# Shaping a nanobody to a CENP-V/GFA protein

How does a binder cover a surface where oily side chains lie among charges and backbone groups? Burying hydrocarbon is favorable, but polar groups stripped of water need new partners. This is the problem posed by a site on a CENP-V/GFA domain-containing protein from Alphaproteobacteria, shown here as what may be one domain.

Target: MTGTCLCGAVSVTIDAKPDFIHDCNCDLCRKSGGAWGYFSASQISTDGSTLSVMRTDKAEPAAEVHSCRSCSATTHFTMAKSFTDKHGPIDMVGVNMRLFSPMDLEGVEVRFPNGRDWSGDGAFEYRRPAITIGDDIGW

Starting nanobody: EVQLVESGGGLVQAGGSLGLSCSASGLDFSRYDMGWYRQAPGKQREFVARISNYGRLFYADTVKGRFTISRDNAKNTVYLQMNSLKPEDTAVYYCSSLGVFLKFYWGQGTLVTVSS

A model of the two together, with the target as the first chain:
């Protein structure tokens, strides 16, 4: 299945629905608009030109967030080189699931981590119950 | 509670072999990347090997061709086979897990001593 940015210049193709979507309320996620499905690099392909940036509000950011150069839609994140240089290679790409039609995501659980209050250590707490995407459930 | 328990450490002669294992509990093992790190006296902890939840393998350059990481999801266990051991491989070896939250969990460590 394929999701696109607003203008269509960037596309992200995935082999299958994600196991769940994280709709986190931390500053990165709120300000980028990203809601993430997580994939191996082998499970996705991207096409089109993006601008990547690292968050500036943390000392050791783990991810580079990508957006369309033309329409600014957030598309995906990749592992920051500085993070993998320190910790070794990590095979993970986050895809902004808002690029996809809700019809393509039917049956997928959306989880709502409280990233705003998370210390960076320990398990996430959730700020509301998870929902499952369907005909009557808007996400 | 996530628990990672290493075993298999010990004293071995240079050129010898040793197998480490790490049993995991308190997590959905098949969804986690599993790895090994090591810390020699006076040095920082360094990456040794990782096996992703999709089975992709990564090794530090210093161990490529000598060490092999593997996992058995049915047993919630990750392994590190170490061959052609050198004195510079002497360290405490730590099992690690890494989930989609980019959070590391660590075991207590197991000591490997390689004598010349």
């Amino acid at each position: 299945m394929t999701g696109t940015c607003l203008c269509g210049a960037v596309s992200v193709t995935i082999d299958a629905k994600p196991d769940f979507i994280h709709d986190c309320n931390c500053d990165l996620c709120r300000k980028s608009g990203g809601a993430w499905g997580y994939f191996s690099a082998s499970q996705i392909s991207t096409d089109g030109s993006t601008l990547s940036v690292m968050r500036t509000d943390k000392a050791e950011p783990a991810a580079e967030v990508h957006s369309c150069r033309s329409c600014s839609a957030t598309t995906h994140f990749t592992m920051a080189k500085s993070f993998t240089d320190k910790h070794g290679p990590i095979d993970m790409v986050g895809v902004n699931m808002r690029l996809f039609s809700p019809m393509d995501l039917e049956g997928v659980e959306v989880r709502f981590p409280n990233g705003r209050d998370w210390s960076g250590d320990g398990a996430f707490e959730y700020r509301r119950p998870a929902i499952t995407i369907g005909d009557d459930i808007g996400w | 509670e996530v628990q990672l328990v290493e075993s298999g450490g010990g004293l071995v002669q240079a050129g010898g072999s040793l197998g480490l294992s790490c049993s995991a509990s308190g997590l959905d093992f098949s969804r986690y990347d599993m790895g090994w790190y090591r810390q020699a006296p006076g040095k920082q902890r360094e990456f040794v090997a990782r096996i992703s939840n999709y089975g992709r393998l990564f090794y530090a350059d210093t161990v490529k061709g000598r060490f092999t990481i593997s996992r058995d999801n049915a047993k919630n266990t990750v392994y590190l086979q170490m061959n052609s051991l050198k004195p510079e491989d002497t360290a405490v070896y730590y099992c690690s897990s890494l989930g989609v939250f980019l959070k590391f969990y660590w075991g207590q460590g197991t000591l490997v001593t390689v004598s010349s």

Nothing here has been made or tested; structures and outcomes alike are predictions. Numbering is sequential along each chain, with no antibody scheme. Each trial alters the incumbent, the best design so far, and only substitutions in a higher-ranking variant carry forward. Substituted residues are the nanobody's, and the partners they touch are the target's.

## Trial 1

Problem: What do Arg31Lys in CDR1 and Phe58Ile in CDR2 do?

Solution: The pair ranks lower. Lys31 keeps the salt bridge to Asp19 but loses arginine's packing there. Ile58 touches Pro89, where phenylalanine also reached Asp91. Either loss could matter.

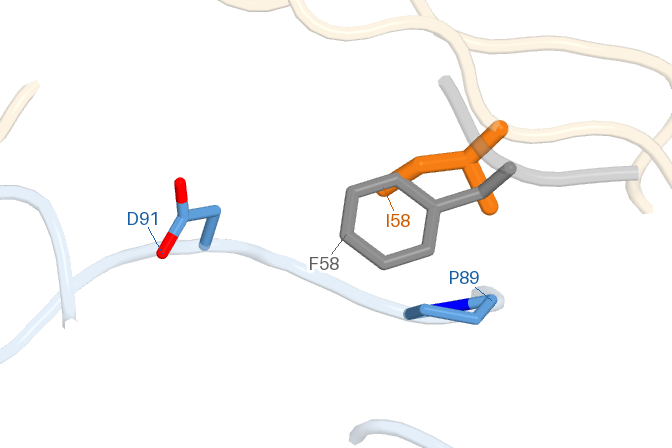
Phe58Ile beside Pro89 and Asp91, with the old side chain gray, the new one orange and target residues blue. The close-ups each come from a single predicted structure, whose polar contacts are dashed; a bond that most other predictions lack is treated as absent in the text.

## Trial 2

Problem: How do Phe101Met and Leu102Phe fare in CDR3?

Solution: They rank higher and enter the incumbent. Flexible Met101 keeps His22 and Phe124 while adding Pro113 and Trp118. Phe102 keeps Ala62, Met79 and Met92 and adds Ala63 and Phe77. Fuller hydrophobic packing probably helps, though neither substitution is isolated.

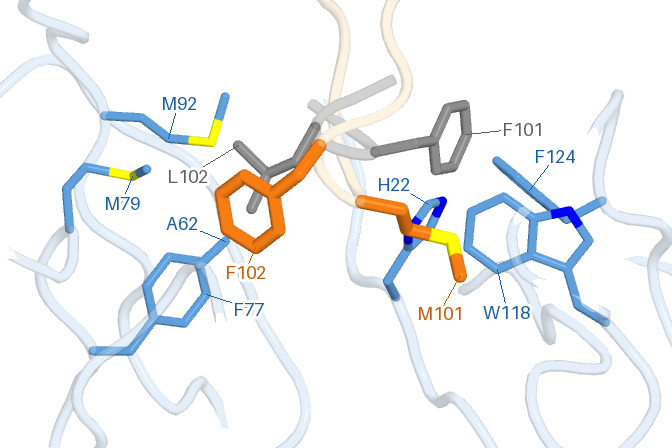
Phe101Met and Leu102Phe among His22, Phe77, Met79 and Trp118.

## Trial 3

Problem: What follows from Ser52Asn in CDR2 with Met101Leu and Phe102Met?

Solution: This variant ranks far lower. Asn52 hydrogen-bonds to Asp91, which serine only grazed, but branched Leu101 retains just Phe124. Met102 trades Ala63 and Phe77 for Phe83 and Ile90. The lost CDR3 packing may outweigh the gains.

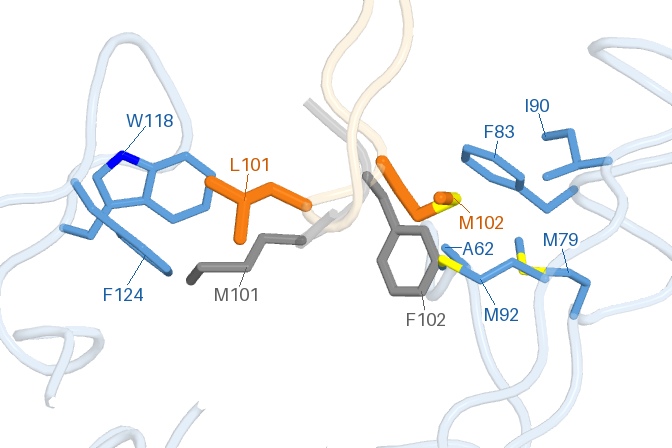
Phe102Met and Met101Leu with Met79, Phe83, Trp118 and Phe124.

## Trial 4

Problem: What about Leu98Phe and Gly99Val in CDR3?

Solution: The result ranks lower. Phe98 extends leucine's Ile90 contact to Phe83 and Met92, while Val99 has no lasting partner, glycine having brushed Met92. The contacts leave the decline unexplained, though valine may restrict the loop's backbone.

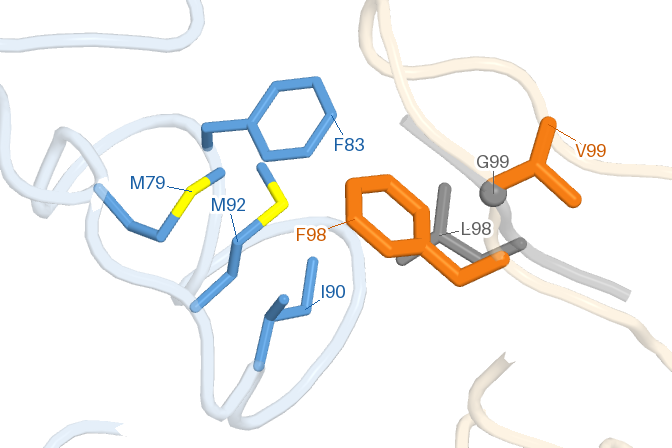
Leu98Phe and Gly99Val near Phe83, Ile90 and Met92.

## Trial 5

Problem: How does Arg50Lys in CDR2 compare?

Solution: It ranks far lower, with no reliable binding arrangement predicted. Arg50 hydrogen-bonds to the backbone of His87 and Pro89. Lysine keeps the charge, so arginine's broad, multi-donor guanidinium group is probably what matters.

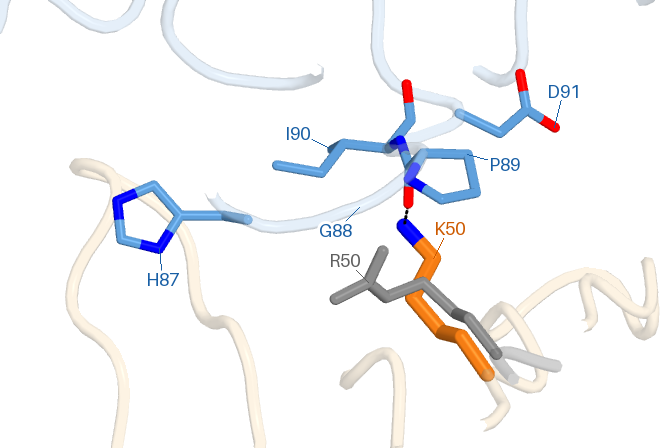
Arg50Lys beside the target stretch from His87 to Asp91.

## Trial 6

Problem: What happens with Arg50Tyr and Tyr54Leu, both in CDR2?

Solution: Together they rank far lower, and the complex becomes uncertain. They remove Arg50's backbone-binding group and Tyr54, which lay against Ser40 and hydrogen-bonded to Gln43. Leucine's side chain cannot make that bond.

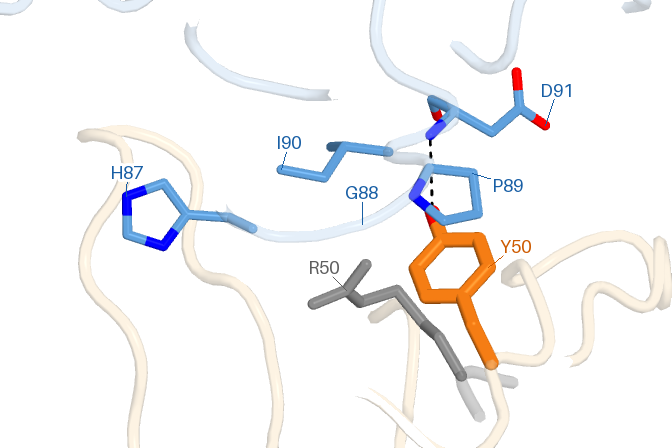
Arg50Tyr with His87, Pro89 and Asp91.

## Trial 7

Problem: Where does Phe58Leu land?

Solution: Leucine ranks lower. Like isoleucine, it keeps Pro89 and loses Asp91, suggesting that a flat ring spans this loop better. The nanobody also loses Tyr54's bond to Gln43 and Phe102's contact with Ala63.

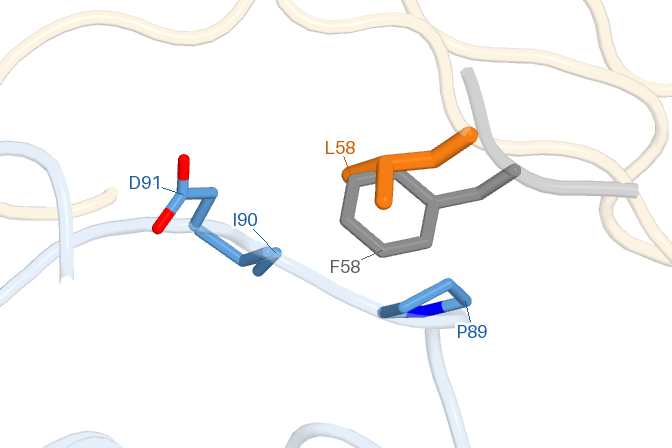
Phe58Leu against Pro89, Ile90 and Asp91.

## Trial 8

Problem: What comes of Arg56Gly in CDR2 with Leu98Trp and Phe102Asn?

Solution: The trio ranks far lower and has no dependable placement. Gly56 gives up a salt bridge to Asp91, tryptophan adds bulk where leucine met Ile90, and polar asparagine replaces a ring in hydrophobic surroundings. Any could contribute.

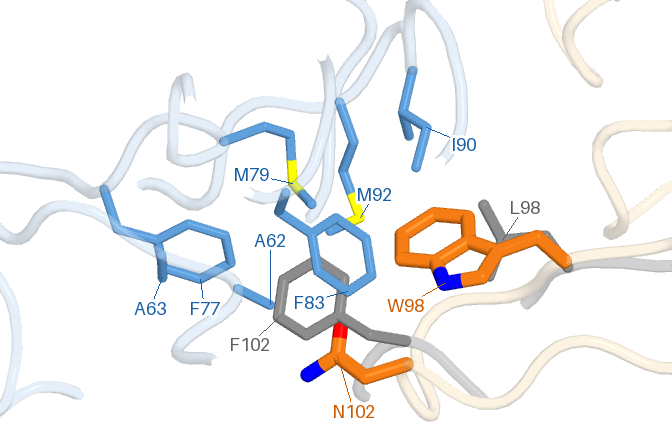
Phe102Asn and Leu98Trp with Phe77, Met79, Ile90 and Met92.

## Trial 9

Problem: How do Arg31Leu, Phe58Tyr and CDR3's Tyr105Phe perform?

Solution: They rank lower. Leu31 forfeits the Asp19 salt bridge, and the nanobody's Phe47 loses His87. Tyr58 preserves both ring contacts, while Phe105 rests on Gly122 where tyrosine skimmed Ala123. The lost bridge is one plausible cause.

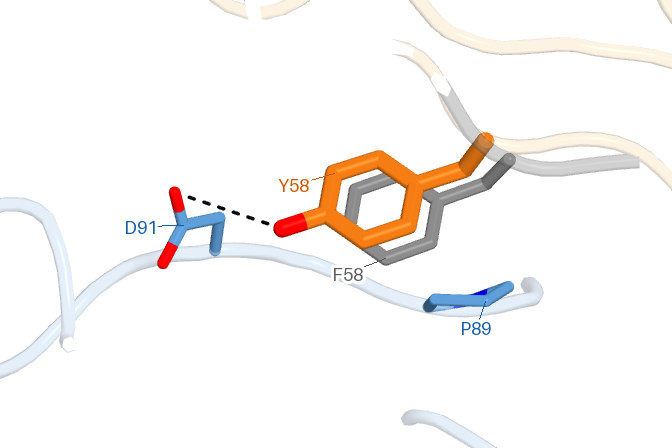
Phe58Tyr next to Pro89 and Asp91.

## Trial 10

Problem: What does Arg50Tyr do alone?

Solution: It ranks far lower, without a trustworthy docking, so this substitution could account for trial 6 by itself. Tyrosine's single hydroxyl seems unable to replace arginine's bonds to the His87 and Pro89 backbone.

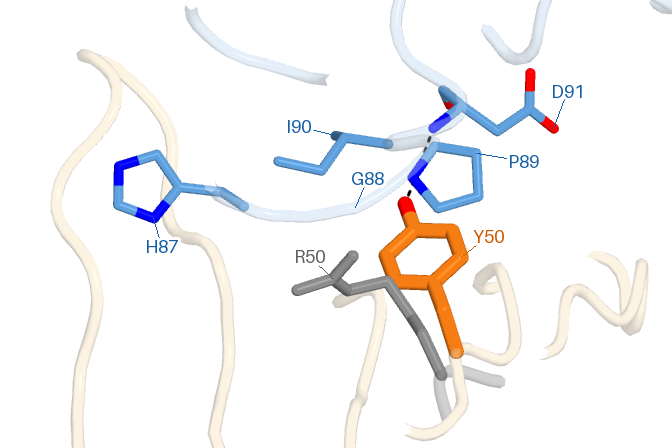
Arg50Tyr alongside His87, Gly88 and Pro89.

## Trial 11

Problem: What if Ser52Asn, Phe58Gln and Leu98Phe are combined?

Solution: The combination ranks far lower. Asn52 again bonds to Asp91 and Phe98 adds Phe83, but Gln58 loses Asp91. The nanobody's Phe47, Tyr54 and Met101 each shed an interaction too, so the cost may be spread across the interface.

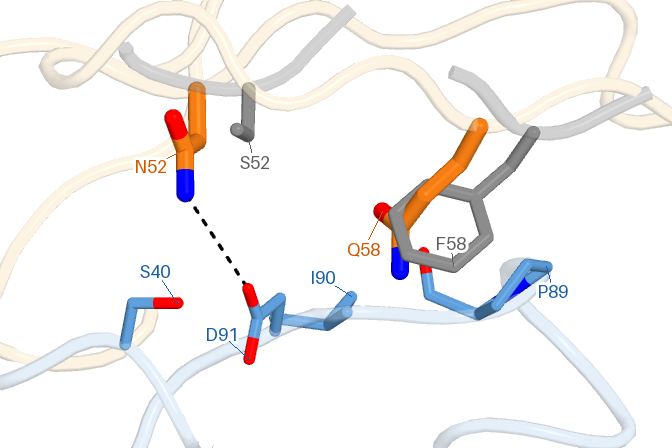
Phe58Gln and Ser52Asn near Ser40, Pro89 and Asp91.

## Trial 12

Problem: How do Ser52Pro, Tyr54Leu and CDR3's Phe104Thr turn out?

Solution: They rank far lower, leaving the binding mode unresolved. Proline may constrain CDR2, leucine removes the ring beside Ser40 and Gln43, and threonine is small for Phe104's place against Phe83 and His87. Their effects cannot be separated.

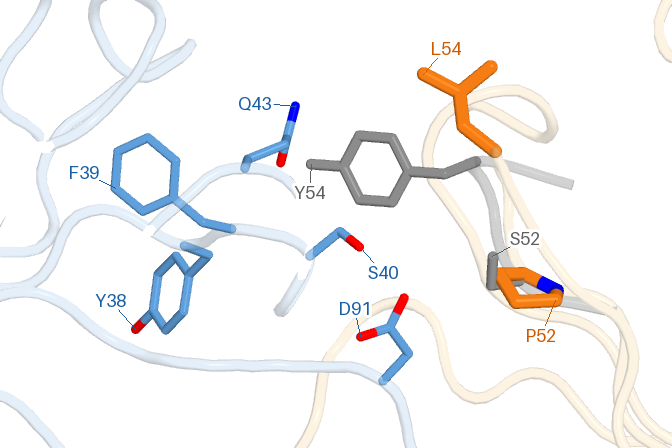
Tyr54Leu and Ser52Pro, laid onto the earlier design's pose, with Ser40, Gln43 and Asp91.

## Trial 13

Problem: What results from Arg31Asp, Arg56His and Phe104Gln?

Solution: The design ranks far lower and cannot be placed with confidence. Both arginines that paired with Asp19 and Asp91 are gone, and a polar amide replaces the ring against Phe83 and His87. No single cause is established.

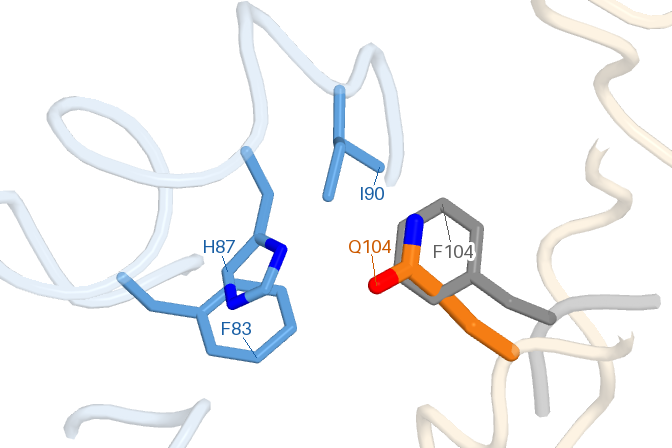
Phe104Gln with Phe83, His87 and Ile90.

## Trial 14

Problem: What does the charge reversal Lys103Glu do in CDR3?

Solution: It ranks higher and joins the incumbent. Glu103 keeps lysine's Trp118 and Gly122 contacts and adds Phe124. The nanobody's Tyr105 gains a hydrogen bond to the Ala123 backbone, and its Val100 reaches Met92. With no new salt bridge, better seating of the loop is a possible explanation.

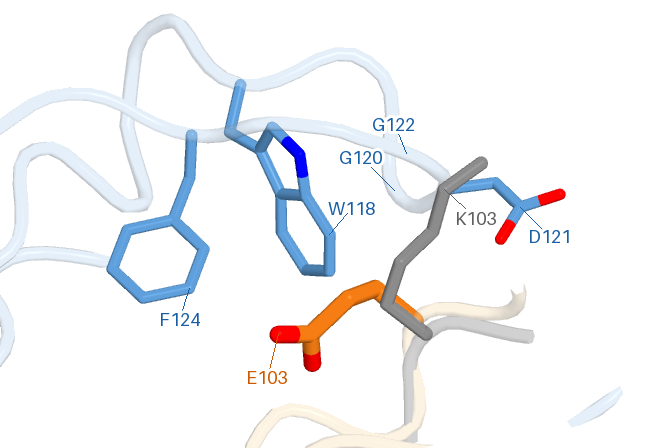
Lys103Glu among Trp118, Asp121, Gly122 and Phe124.

## Trial 15

Problem: How do Val100Leu and Phe104Arg fare in CDR3?

Solution: The pair ranks far lower, with no convincing complex. Leucine may crowd valine's niche among Phe20, Tyr38 and Met92, while arginine brings charge to the ring's place beside Phe83 and His87.

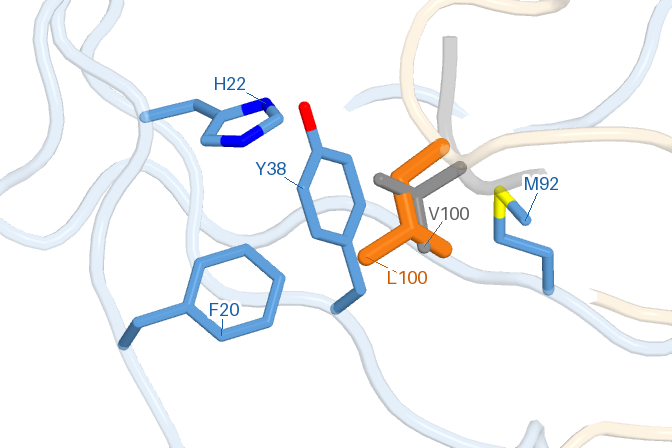
Val100Leu with Phe20, Tyr38 and Met92.

## Trial 16

Problem: What is the effect of Tyr54His with Phe58Arg?

Solution: This design ranks far lower, and its orientation is uncertain. Histidine offers Ser40 and Gln43 a smaller ring, and arginine replaces the ring over Pro89 and Asp91. Any attraction to that aspartate appears insufficient to rescue the pair.

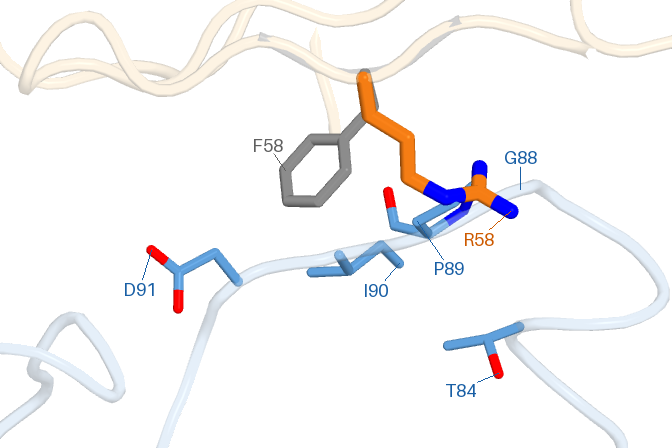
Phe58Arg, laid onto the earlier design's pose, near Pro89, Ile90 and Asp91.

## Trial 17

Problem: How does Phe104His compare?

Solution: Histidine ranks lower. Its backbone keeps the hydrogen bond to Asp121, but the packing on Phe83 and His87 disappears. The position seems to prefer a larger, less polar ring, consistent with the threonine, glutamine and arginine variants.

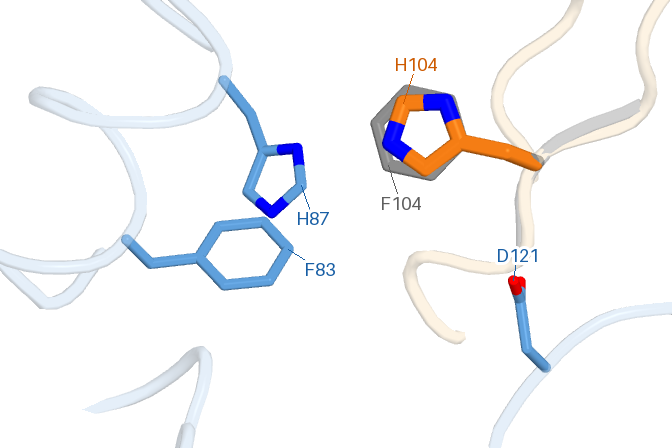
Phe104His beside Phe83, His87 and Asp121.

## Trial 18

Problem: What do Arg31Glu, Tyr54Trp and Arg56Thr do together?

Solution: They rank higher and are kept. Arg31 touched Asp19 but lay near the like-charged Arg111; Glu31 forms a salt bridge with Arg111 and touches Phe20. The broader Trp54 keeps Ser40 and exchanges Gln43 for Tyr38, Phe39 and Met92. Thr56 replaces the Asp91 salt bridge with a hydrogen bond. Charge matching and wider packing may both help, but no substitution is isolated.

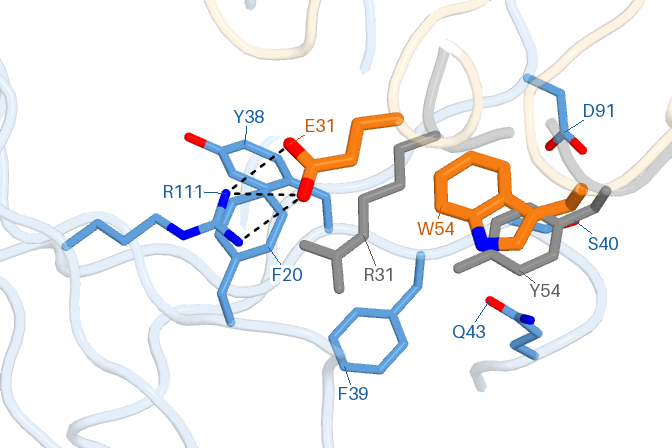
Tyr54Trp and Arg31Glu with Phe20, Tyr38, Phe39, Ser40 and Arg111.

## What the target wants

The best design carries Arg31Glu, Tyr54Trp, Arg56Thr, Phe101Met, Leu102Phe and Lys103Glu. It ranks far higher than the start, with a confidently predicted interface.

Final nanobody: EVQLVESGGGLVQAGGSLGLSCSASGLDFSEYDMGWYRQAPGKQREFVARISNWGTLFYADTVKGRFTISRDNAKNTVYLQMNSLKPEDTAVYYCSSLGVMFEFYWGQGTLVTVSS

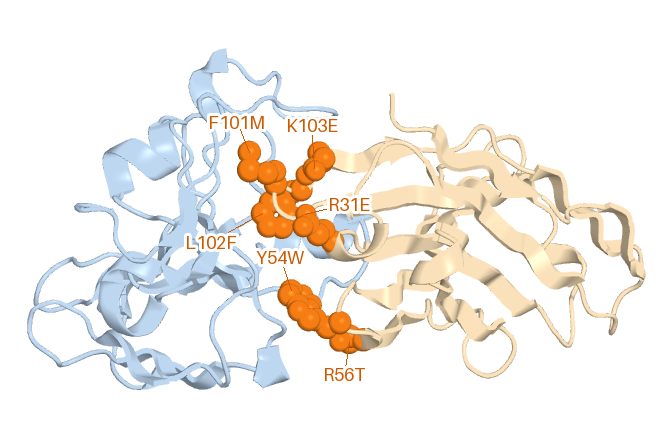
The final complex, with the target pale blue, the nanobody pale orange and side chains that differ from the start as orange spheres.

The predictions favor a nanobody that grips the target's His87 to Asp91 stretch with Arg50 and Phe58, supported by framework Tyr37 and Phe47. In CDR3 they favor hydrophobic side chains: Leu98 on Ile90, Val100 by Tyr38, Met101 toward Trp118, Phe102 against Phe77 and Met79, and Phe104 on Phe83 and His87. Glu103 is preferred to lysine. As a group, an acid at 31 facing Arg111, a broad ring at 54 and a hydrogen-bonding threonine at 56 are also favored.

The clearest things to avoid are replacing Arg50, even with lysine, and trading phenylalanine for leucine at 58 or histidine at 104. Extra contacts at one position do not ensure a better predicted design.